Researcher: What is the target, and where does the antibody sit?

Modeller: It is the carrier domain of gramicidin S synthase 1 from Brevibacillus brevis. The site is a mostly helical surface with adjoining loops. Everything said here about structure and binding comes from computed predictions, not measurements.

Researcher: The target sequence is: APRNEIEETLVTIWQDVLGIEKIGIKDNFYALGGDSIKAIQVAARLHSYQLKLETKDLLKYPTIDQLVHYIKDSK

The starting Fv, numbered sequentially along each chain, is: VH: QVQLQQSGPELVRPGVSVKISCKGSGHTSTSTLLHWVRQSHVKSLEWIGVILPYLENTNYNQRFKGKATMTVDKSSSTAYLELARLTSEDSAIYYCSRPKYATSIGMDYWGQGTTLTVSS VL: DIMLTQSPLSLPVSLGDQASISCRSSQGLDDLLGYSDLEWYLQKPGQSPKLLIYKVSNRASGVPDRFSGSGSGTDFILKISRVEAEDLGVYYCFQLVNDSRTFGGGTKLEIK

This is the structural model for those sequences.
């Protein structure tokens, strides 16, 4: 379950892009049916929230938990 | 209940700067986007930009780069829009707005507007 | 910049009429998955704008079901099935593609 609003935002984006209602913060994006096109859309959606990630970051950090830590640490 | 309270109307001479405030109350969050929009009779609604208070990331409409500066004071839940080198073309009602949820990007809640009049 | 052209500029109606407002974009708004981020706002006289529709067809909280949105690509429509007095005002479309954000010029819904 999401523990803060940034995690909630990522869950919402993944639900929309992947077409899945149940998303856990430790679920792997690619195991849930993610691919390179959907990763591009996740990055584009995040940019609309002023959360700047590149698609390559999703390869390095394929779970919401990992992405949130990356975002918070990068400032 | 979320409320966005803006500072009062401004009447200023050309060439000066003005700083408009937008204070949030109720269910507020630094992870929720805050938009600035202006409305004039000539150009109607124009999106100025958006700020994410948590990271202070900004995105400005190209037409307002160099004109507008968005800042926040996270401790007081107050956002600011500074407008520089004002001309009569900057006379408008300025609105702040935010989504209902941090997970949204739309402009659900709007401030009451701040009327800026730049005299000739 | 992505330009949004609304038509008509003014739409006179009788109460109870059906109304349709068009928003045309200078370039396609669909993402790689075929979805668009297009919103509709209503500004009633003397008030701040109010969100009606997000993501083309989703009604915002508290918006009556007589409002519906549709469209894709470059062509989008807002429909009001039975116009009520509280629906009068100026309607704006708004697009949110990547870093671009623009409003349409507005359509005034008014009594004949």
């Amino acid at each position: 379950a999401p523990r803060n609003e940034i995690e909630e935002t990522l869950v919402t984006i993944w639900q929309d892009v992947l077409g899945i209602e149940k998303i856990g913060i430790k679920d792997n994006f690619y195991a849930l049916g993610g691919d390179s096109i959907k990763a591009i859309q996740v990055a584009a959606r995040l940019h609309s929230y002023q959360l700047k990630l590149e698609t390559k970051d999703l390869l390095k950090y394929p779970t919401i938990d990992q992405l949130v830590h990356y975002i918070k640490d990068s400032k | 209940q979320v409320q966005l309270q803006q500072s009062g109307p401004e009447l200023v001479r050309p060439g000066v700067s003005v700083k408009i405030s937008c204070k949030g109350s109720g269910h507020t969050s630094t992870s929720t986007l805050l938009h600035w929009v202006r409305q004039s009779h000539v150009k109607s609604l124009e999106w100025i930009g958006v700020i994410l208070p948590y990271l202070e990331n900004t995105n400005y409409n190209q037409r307002f780069k160099g004109k507008a500066t968005m800042t926040v004071d996270k401790s007081s839940s107050t956002a600011y829009l500074e407008l520089a080198r004002l001309t009569s073309e900057d006379s408008a009602i300025y609105y702040c707005s935010r989504p209902k949820y941090a997970t949204s990007i739309g402009m659900d809640y709007w401030g009451q507007g701040t009327t800026l009049t730049v005299s000739s | 910049d992505i330009m949004l052209t609304q038509s008509p500029l003014s739409l006179p109606v009788s109460l109870g009429d059906q109304a349709s407002i068009s928003c045309r974009s200078s370039q396609g708004l669909d993402d790689l998955l075929g979805y668009s981020d297009l919103e509709w706002y209503l500004q009633k006289p003397g008030q701040s704008p109010k969100l009606l529709i997000y993501k083309v067809s989703n009604r915002a909280s508290g918006v009556p079901d007589r409002f519906s949105g549709s469209g894709s690509g470059t062509d989008f429509i807002l429909k009001i099935s039975r116009v009520e007095a509280e629906d009068l005002g100026v309607y704006y479309c708004f697009q949110l593609v990547n870093d671009s954000r623009t409003f349409g010029g507005g359509t005034k819904l008014e009594i004949k």

What about heavy-chain T58V with light-chain L32F/L33D? Thr58 grazes target Gln50 and Lys52, Leu32 packs against Ile37, Ile40 and Gln41, and Leu33 against Val17 and Gln41.

Modeller: Predicted affinity decreases sharply, and no reliable pose emerges. A charge and a bulky ring may fit poorly on this largely nonpolar patch.

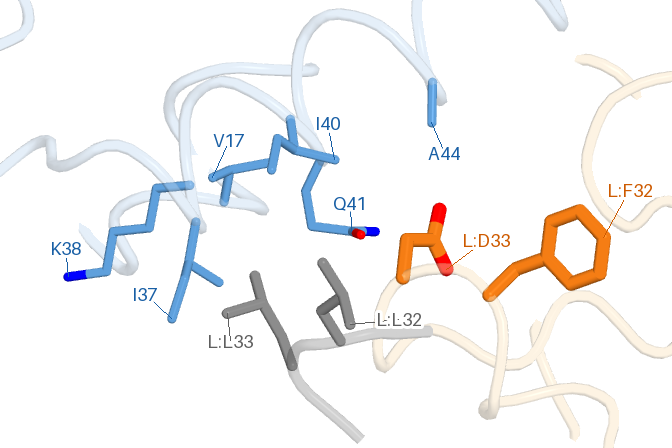
Light-chain L32F/L33D overlaid on the parent pose near target Val17, Ile37, Ile40 and Gln41, with old side chains gray, new ones orange and target residues blue. In every panel, a dashed line is a polar contact in that particular model; the discussion ignores those that don't recur across predictions.

Researcher: And heavy-chain S29A with light-chain N98S/R101H? Ser29 hydrogen-bonds to target Glu5, Asn98 brushes Ser48, and Arg101 brushes Ser48 and Gln50.

Modeller: This is predicted to impair binding. None of the new residues holds a contact, and light-chain Leu32 leaves target Gln41. Losing polar contacts without replacement may be the cost.

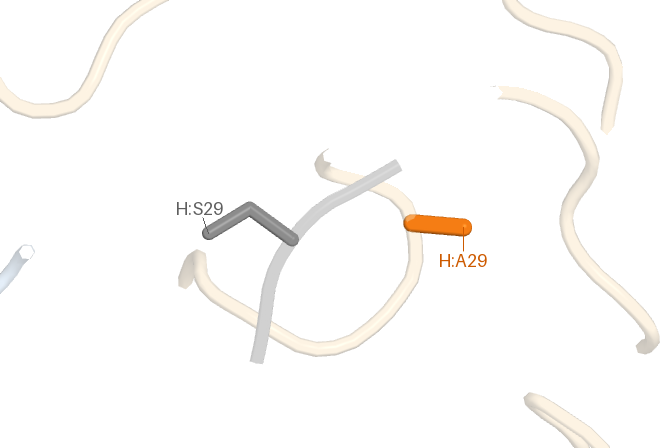
Heavy-chain S29A, with the old binder overlaid on the new pose.

Researcher: What of heavy-chain I105L with light-chain L32I/Y35F? Ile105 rests on target Ser48 and Tyr49, Leu32 on Ile37, Ile40 and Gln41, and Tyr35 just reaches Arg45.

Modeller: Predicted affinity increases, and this becomes the parent sequence. Leu105 and Phe35 keep the same partners, while Ile32 retains Ile37 and Gln41. Light-chain Lys55 no longer crowds target Arg45, which may relieve charge repulsion.

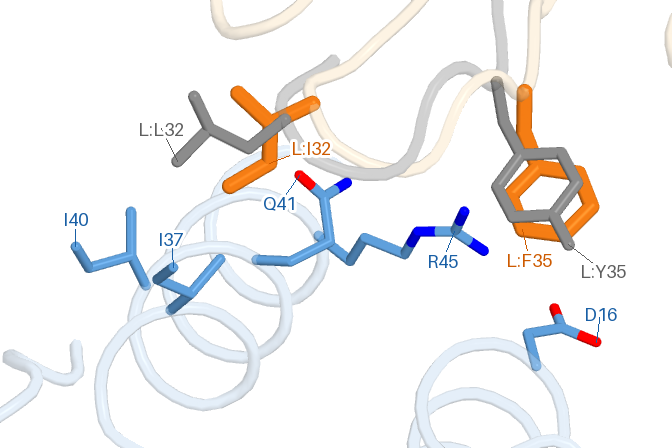
Light-chain L32I/Y35F beside target Ile37, Ile40, Gln41 and Arg45.

Researcher: How about heavy-chain E56G/A102V with light-chain D31S? Glu56 has no stable contact. Ala102 touches target Glu5, and its backbone hydrogen-bonds to Thr9. Asp31 hydrogen-bonds to Gln41 and forms a salt bridge with Arg45.

Modeller: The set is predicted to improve binding and joins the parent sequence. Val102 keeps only Glu5, while Gly56 and Ser31 hold nothing. Target Glu5 trades its hydrogen bond from heavy-chain Ser29 to heavy-chain Ser31 and gains packing from heavy-chain Tyr54. Light-chain Phe35 settles against target Arg45. This repacking may outweigh the lost salt bridge.

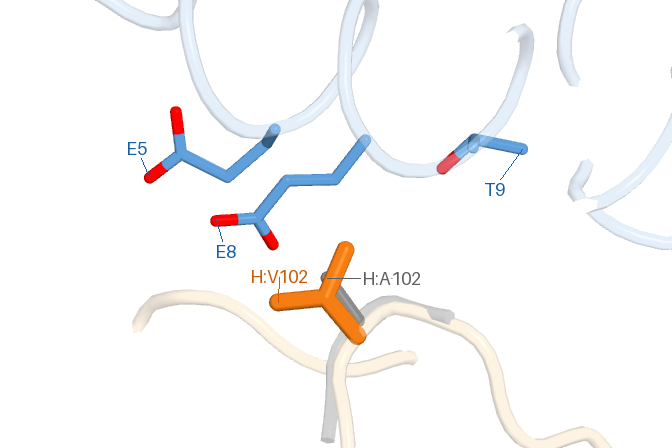
Heavy-chain A102V beside target Glu5, Glu8 and Thr9.

Researcher: And heavy-chain S29F/G106E with light-chain D37E? None of these positions has a lasting target contact.

Modeller: The result is computed to be strongly unfavorable, without a dependable pose. Contacts don't explain it, though replacing a glycine could strain CDR-H3.

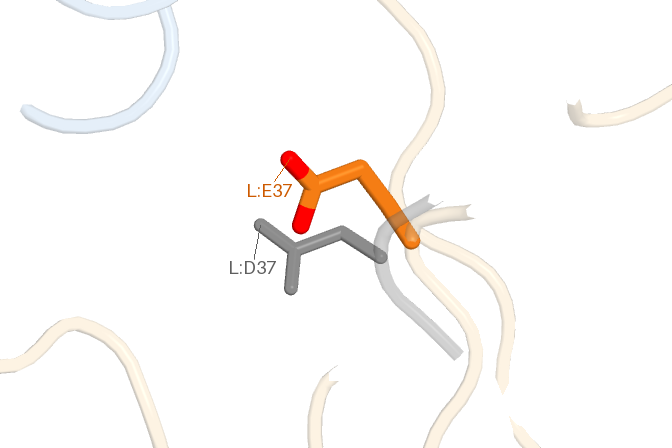
Light-chain D37E overlaid on the parent pose.

Researcher: What about heavy-chain T58N with light-chain N98S/R101N? Thr58 skims target Gln50, Asn98 skims Ala44 and Ser48, and Arg101 hydrogen-bonds to the Ser48 backbone.

Modeller: This is predicted to impair binding severely, leaving the pose uncertain. Asparagine may be too short to replace the arginine's bond, although the other mutations could contribute.

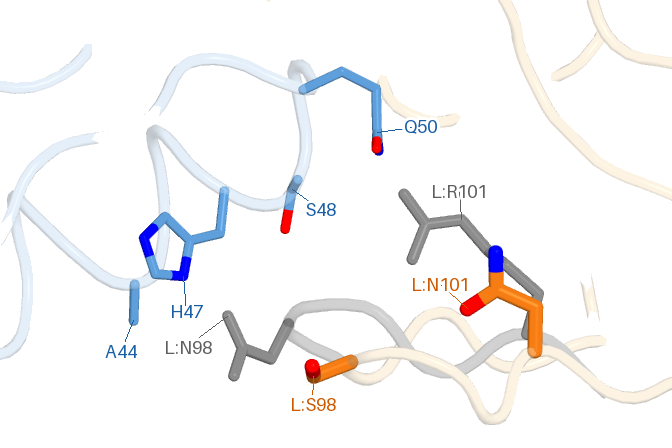
Light-chain N98S/R101N overlaid on the parent pose near target Ala44, His47, Ser48 and Gln50.

Researcher: And heavy-chain S29F with light-chain G34V/V56I? Only Gly34 touches the target, lightly, at Gln41 and Arg45.

Modeller: These are predicted to be beneficial and enter the parent sequence. None makes a steady contact, but light-chain Leu96 now packs against target Ser48, suggesting an indirect effect on loop shape. Since Phe29 is tolerated here, the earlier loss with it more likely involves heavy-chain G106E or light-chain D37E.

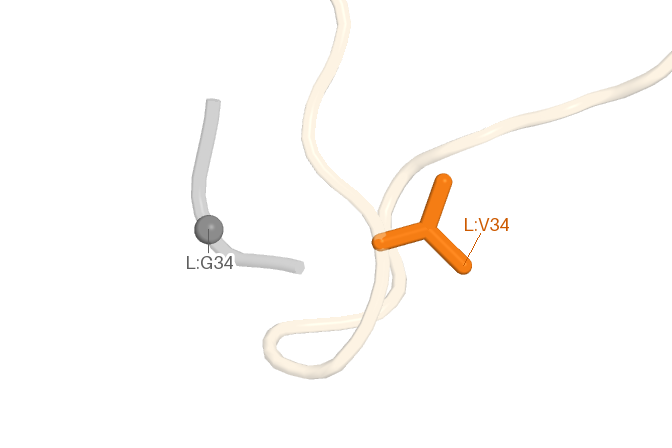
Light-chain G34V, with the old binder overlaid on the new pose.

Researcher: What of heavy-chain L55Q with light-chain I32W/D99K? Leu55 lies against target Lys75, the Ile32 backbone hydrogen-bonds to Gln41, and Asp99 rests on His47.

Modeller: Predicted affinity decreases steeply, and the pose becomes unreliable. Tryptophan's bulk, the charge reversal beside His47 and the loss of leucine packing are all plausible causes.

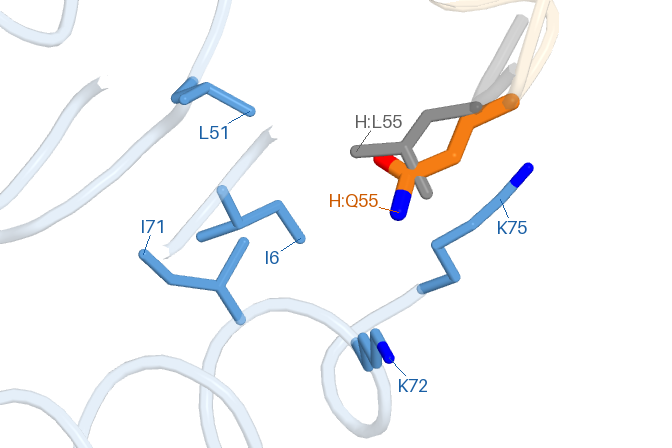
Heavy-chain L55Q overlaid on the parent pose near target Ile6, Leu51, Ile71 and Lys75.

Researcher: How about heavy-chain L55Y/N57S with light-chain D99L? Leu55 meets target Lys75, Asn57 hydrogen-bonds to the Gln50 backbone, and Asp99 meets His47.

Modeller: The combination is predicted to be highly deleterious. Yet Tyr55 packs against target Ile6, Leu51 and Ile71 and bonds to the backbone of Ile71 and Lys72, while Ser57 and Leu99 keep their partners. Elsewhere, heavy-chain Tyr54 leaves target Glu5 and light-chain Leu96 leaves Ser48, so local gains may cost the wider fit.

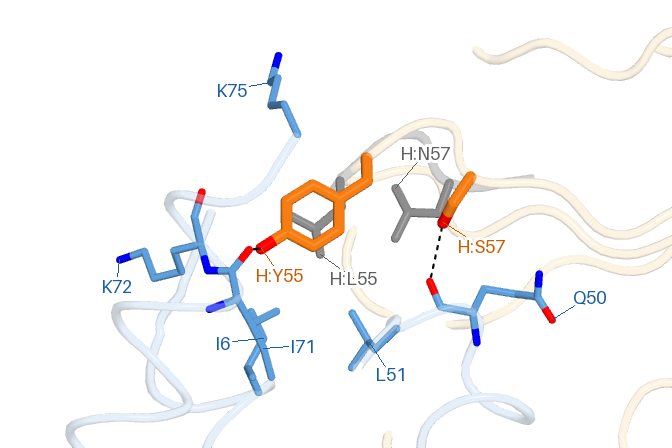
Heavy-chain L55Y/N57S beside target Ile6, Gln50, Leu51, Ile71 and Lys72.

Researcher: And heavy-chain T103R with light-chain I32Q/N98K? Thr103 packs against target Glu8 and Thr12, with a backbone bond to Tyr49. The Ile32 backbone bonds to Gln41, and Asn98 grazes Ala44, His47 and Ser48.

Modeller: This is computed to be unfavorable. The backbone bonds survive, but Arg103 loses Glu8 despite their opposite charges, and Lys98 grazes only Ser48. Light-chain Leu96 and Asp99 lose target Ser48 and His47. The longer side chains may disturb close packing.

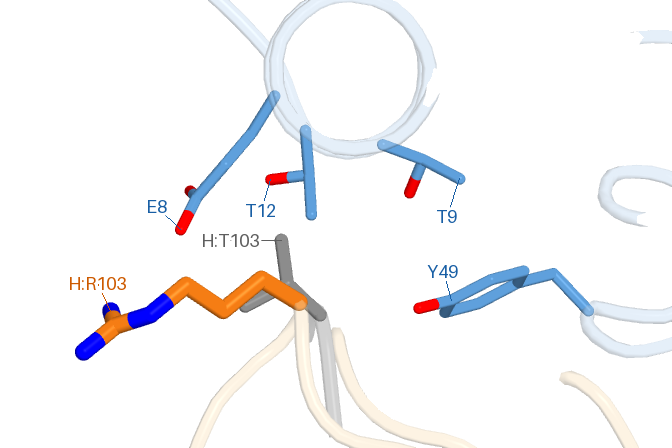
Heavy-chain T103R beside target Glu8, Thr9, Thr12 and Tyr49.

Researcher: What about heavy-chain V50N/L105M with light-chain I32Q? Val50 sits against target Gln50, Leu105 against Ser48 and Tyr49, and the Ile32 backbone bonds to Gln41.

Modeller: Predicted affinity decreases greatly. Asn50 hydrogen-bonds to Gln50 and Gln32 keeps the backbone bond, but Met105 merely brushes Arg45. Heavy-chain Ser31 and Val102 release target Glu5, while heavy-chain His27 and Tyr54 find new hydrogen bonds to Glu8 and Thr9. These apparently cannot replace the lost packing.

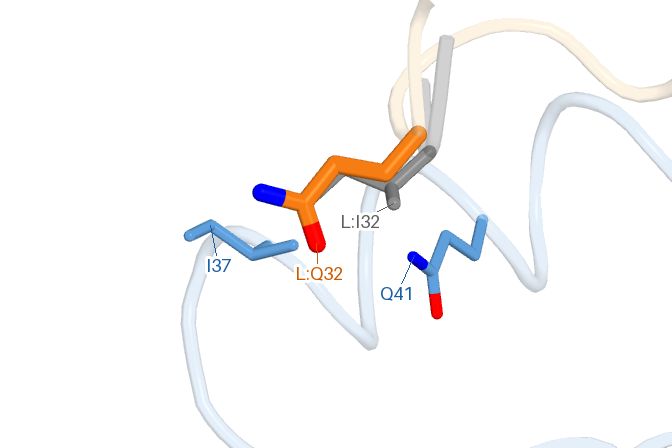
Light-chain I32Q beside target Ile37 and Gln41.

Researcher: And heavy-chain N59I with light-chain I32P/F35Y? Asn59 skims target Gln50, the Ile32 backbone bonds to Gln41, and Phe35 covers Ala44, Arg45 and Ser48.

Modeller: The design is computed to be very unfavorable and has no trustworthy pose. Proline restricts the backbone and lacks an amide hydrogen, which could disrupt the Gln41 bond. The starting antibody accommodates Tyr35, so its role is unclear.

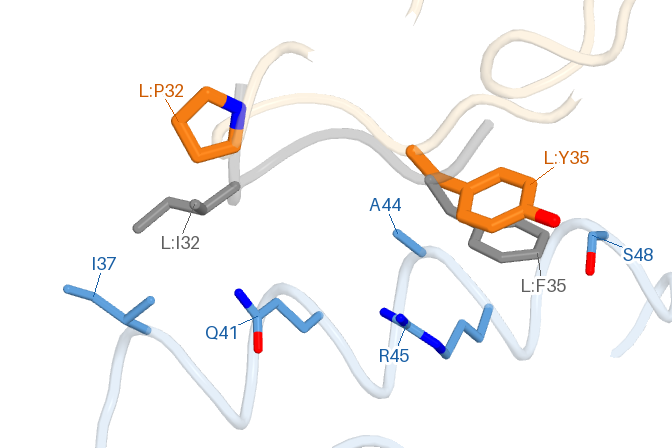
Light-chain I32P/F35Y overlaid on the parent pose near target Gln41, Ala44, Arg45 and Ser48.

Researcher: What of heavy-chain S31A/T103I with light-chain L96G? Ser31 hydrogen-bonds to target Glu5, Thr103 contacts Glu8, Thr12 and Tyr49, and Leu96 contacts Ser48.

Modeller: This is predicted to impair binding greatly, with no well-defined pose. Removing the heavy-chain hydroxyls and the leucine side chain probably weakens several parts of the interface together.

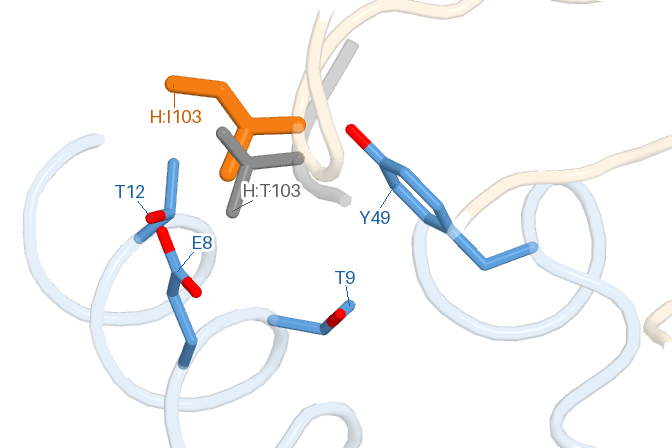
Heavy-chain T103I beside target Glu8, Thr9, Thr12 and Tyr49.

Researcher: How about heavy-chain L33K/L55F with light-chain L33I? Heavy-chain Leu33 packs against target Tyr49 and Gln50, Leu55 against Lys75, and light-chain Leu33 against Ile40.

Modeller: They are predicted to be strongly deleterious, and the pose is unresolved. Lysine may bury a charge where leucine fits, though the other shape changes could matter too.

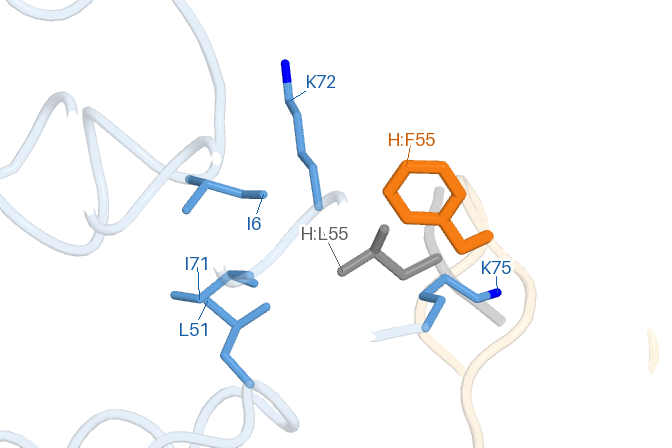
Heavy-chain L55F overlaid on the parent pose near target Ile6, Leu51, Ile71 and Lys75.

Researcher: And heavy-chain L33Y/V102A with light-chain L33P? Heavy-chain Leu33 touches target Tyr49 and Gln50, Val102 touches Glu5, and light-chain Leu33 touches Ile40.

Modeller: Predicted affinity decreases drastically, with no credible pose. Earlier parents accommodate Ala102, so a crowding tyrosine or a loop-distorting proline seems the likelier cause.

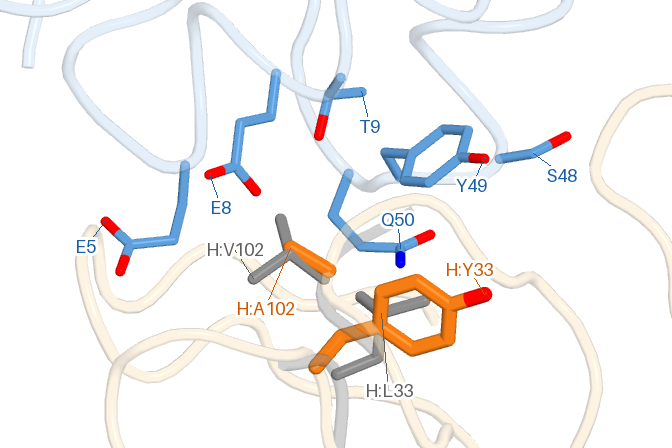
Heavy-chain L33Y/V102A beside target Glu5, Thr9, Tyr49 and Gln50.

Researcher: Which design is best overall?

Modeller: The one carrying heavy-chain S29F/E56G/A102V/I105L and light-chain D31S/L32I/G34V/Y35F/V56I. It is predicted to bind far better than the start, with a confidently modelled interface.

Its sequence is: VH: QVQLQQSGPELVRPGVSVKISCKGSGHTFTSTLLHWVRQSHVKSLEWIGVILPYLGNTNYNQRFKGKATMTVDKSSSTAYLELARLTSEDSAIYYCSRPKYVTSLGMDYWGQGTTLTVSS VL: DIMLTQSPLSLPVSLGDQASISCRSSQGLDSILVFSDLEWYLQKPGQSPKLLIYKISNRASGVPDRFSGSGSGTDFILKISRVEAEDLGVYYCFQLVNDSRTFGGGTKLEIK

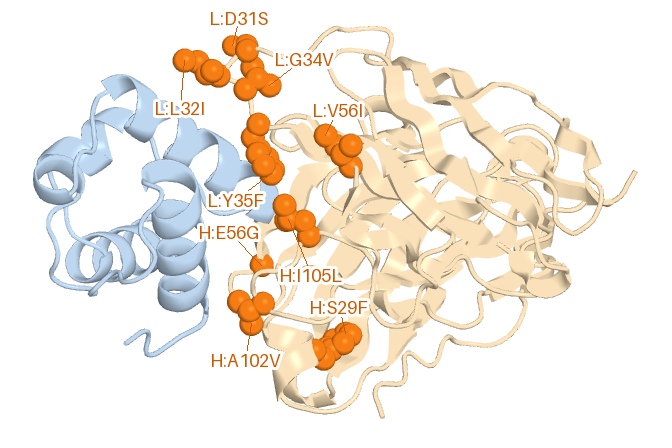
The final complex, with the target pale blue, the binder pale orange and side chains that differ from the start as orange spheres.

Researcher: What does this target want from a binder?

Modeller: The predictions favor aliphatic side chains around target Ser48, Tyr49, Gln50 and Leu51, supplied by heavy-chain Leu33, Val50, Leu52 and Leu105 and light-chain Leu96. They favor small hydroxyl residues on the helix bearing Glu5, Glu8 and Thr12, namely heavy-chain Ser31 and Thr103, supported by Tyr54 and Val102. Heavy-chain Leu55 covers target Lys75.

Along the helix from target Ile37 to Ser48, they favor nonpolar light-chain Ile32, Leu33 and Phe35, with Asp99 beside His47. Heavy-chain Asn57 and light-chain Arg101 bond to the target backbone.

They disfavor aromatic, polar or proline replacements for light-chain Ile32, and charged or bulky replacements for the packing leucines. Extra hydrogen bonds do not guarantee a predicted gain. Because the mutations come in groups, these preferences remain inferences about individual positions.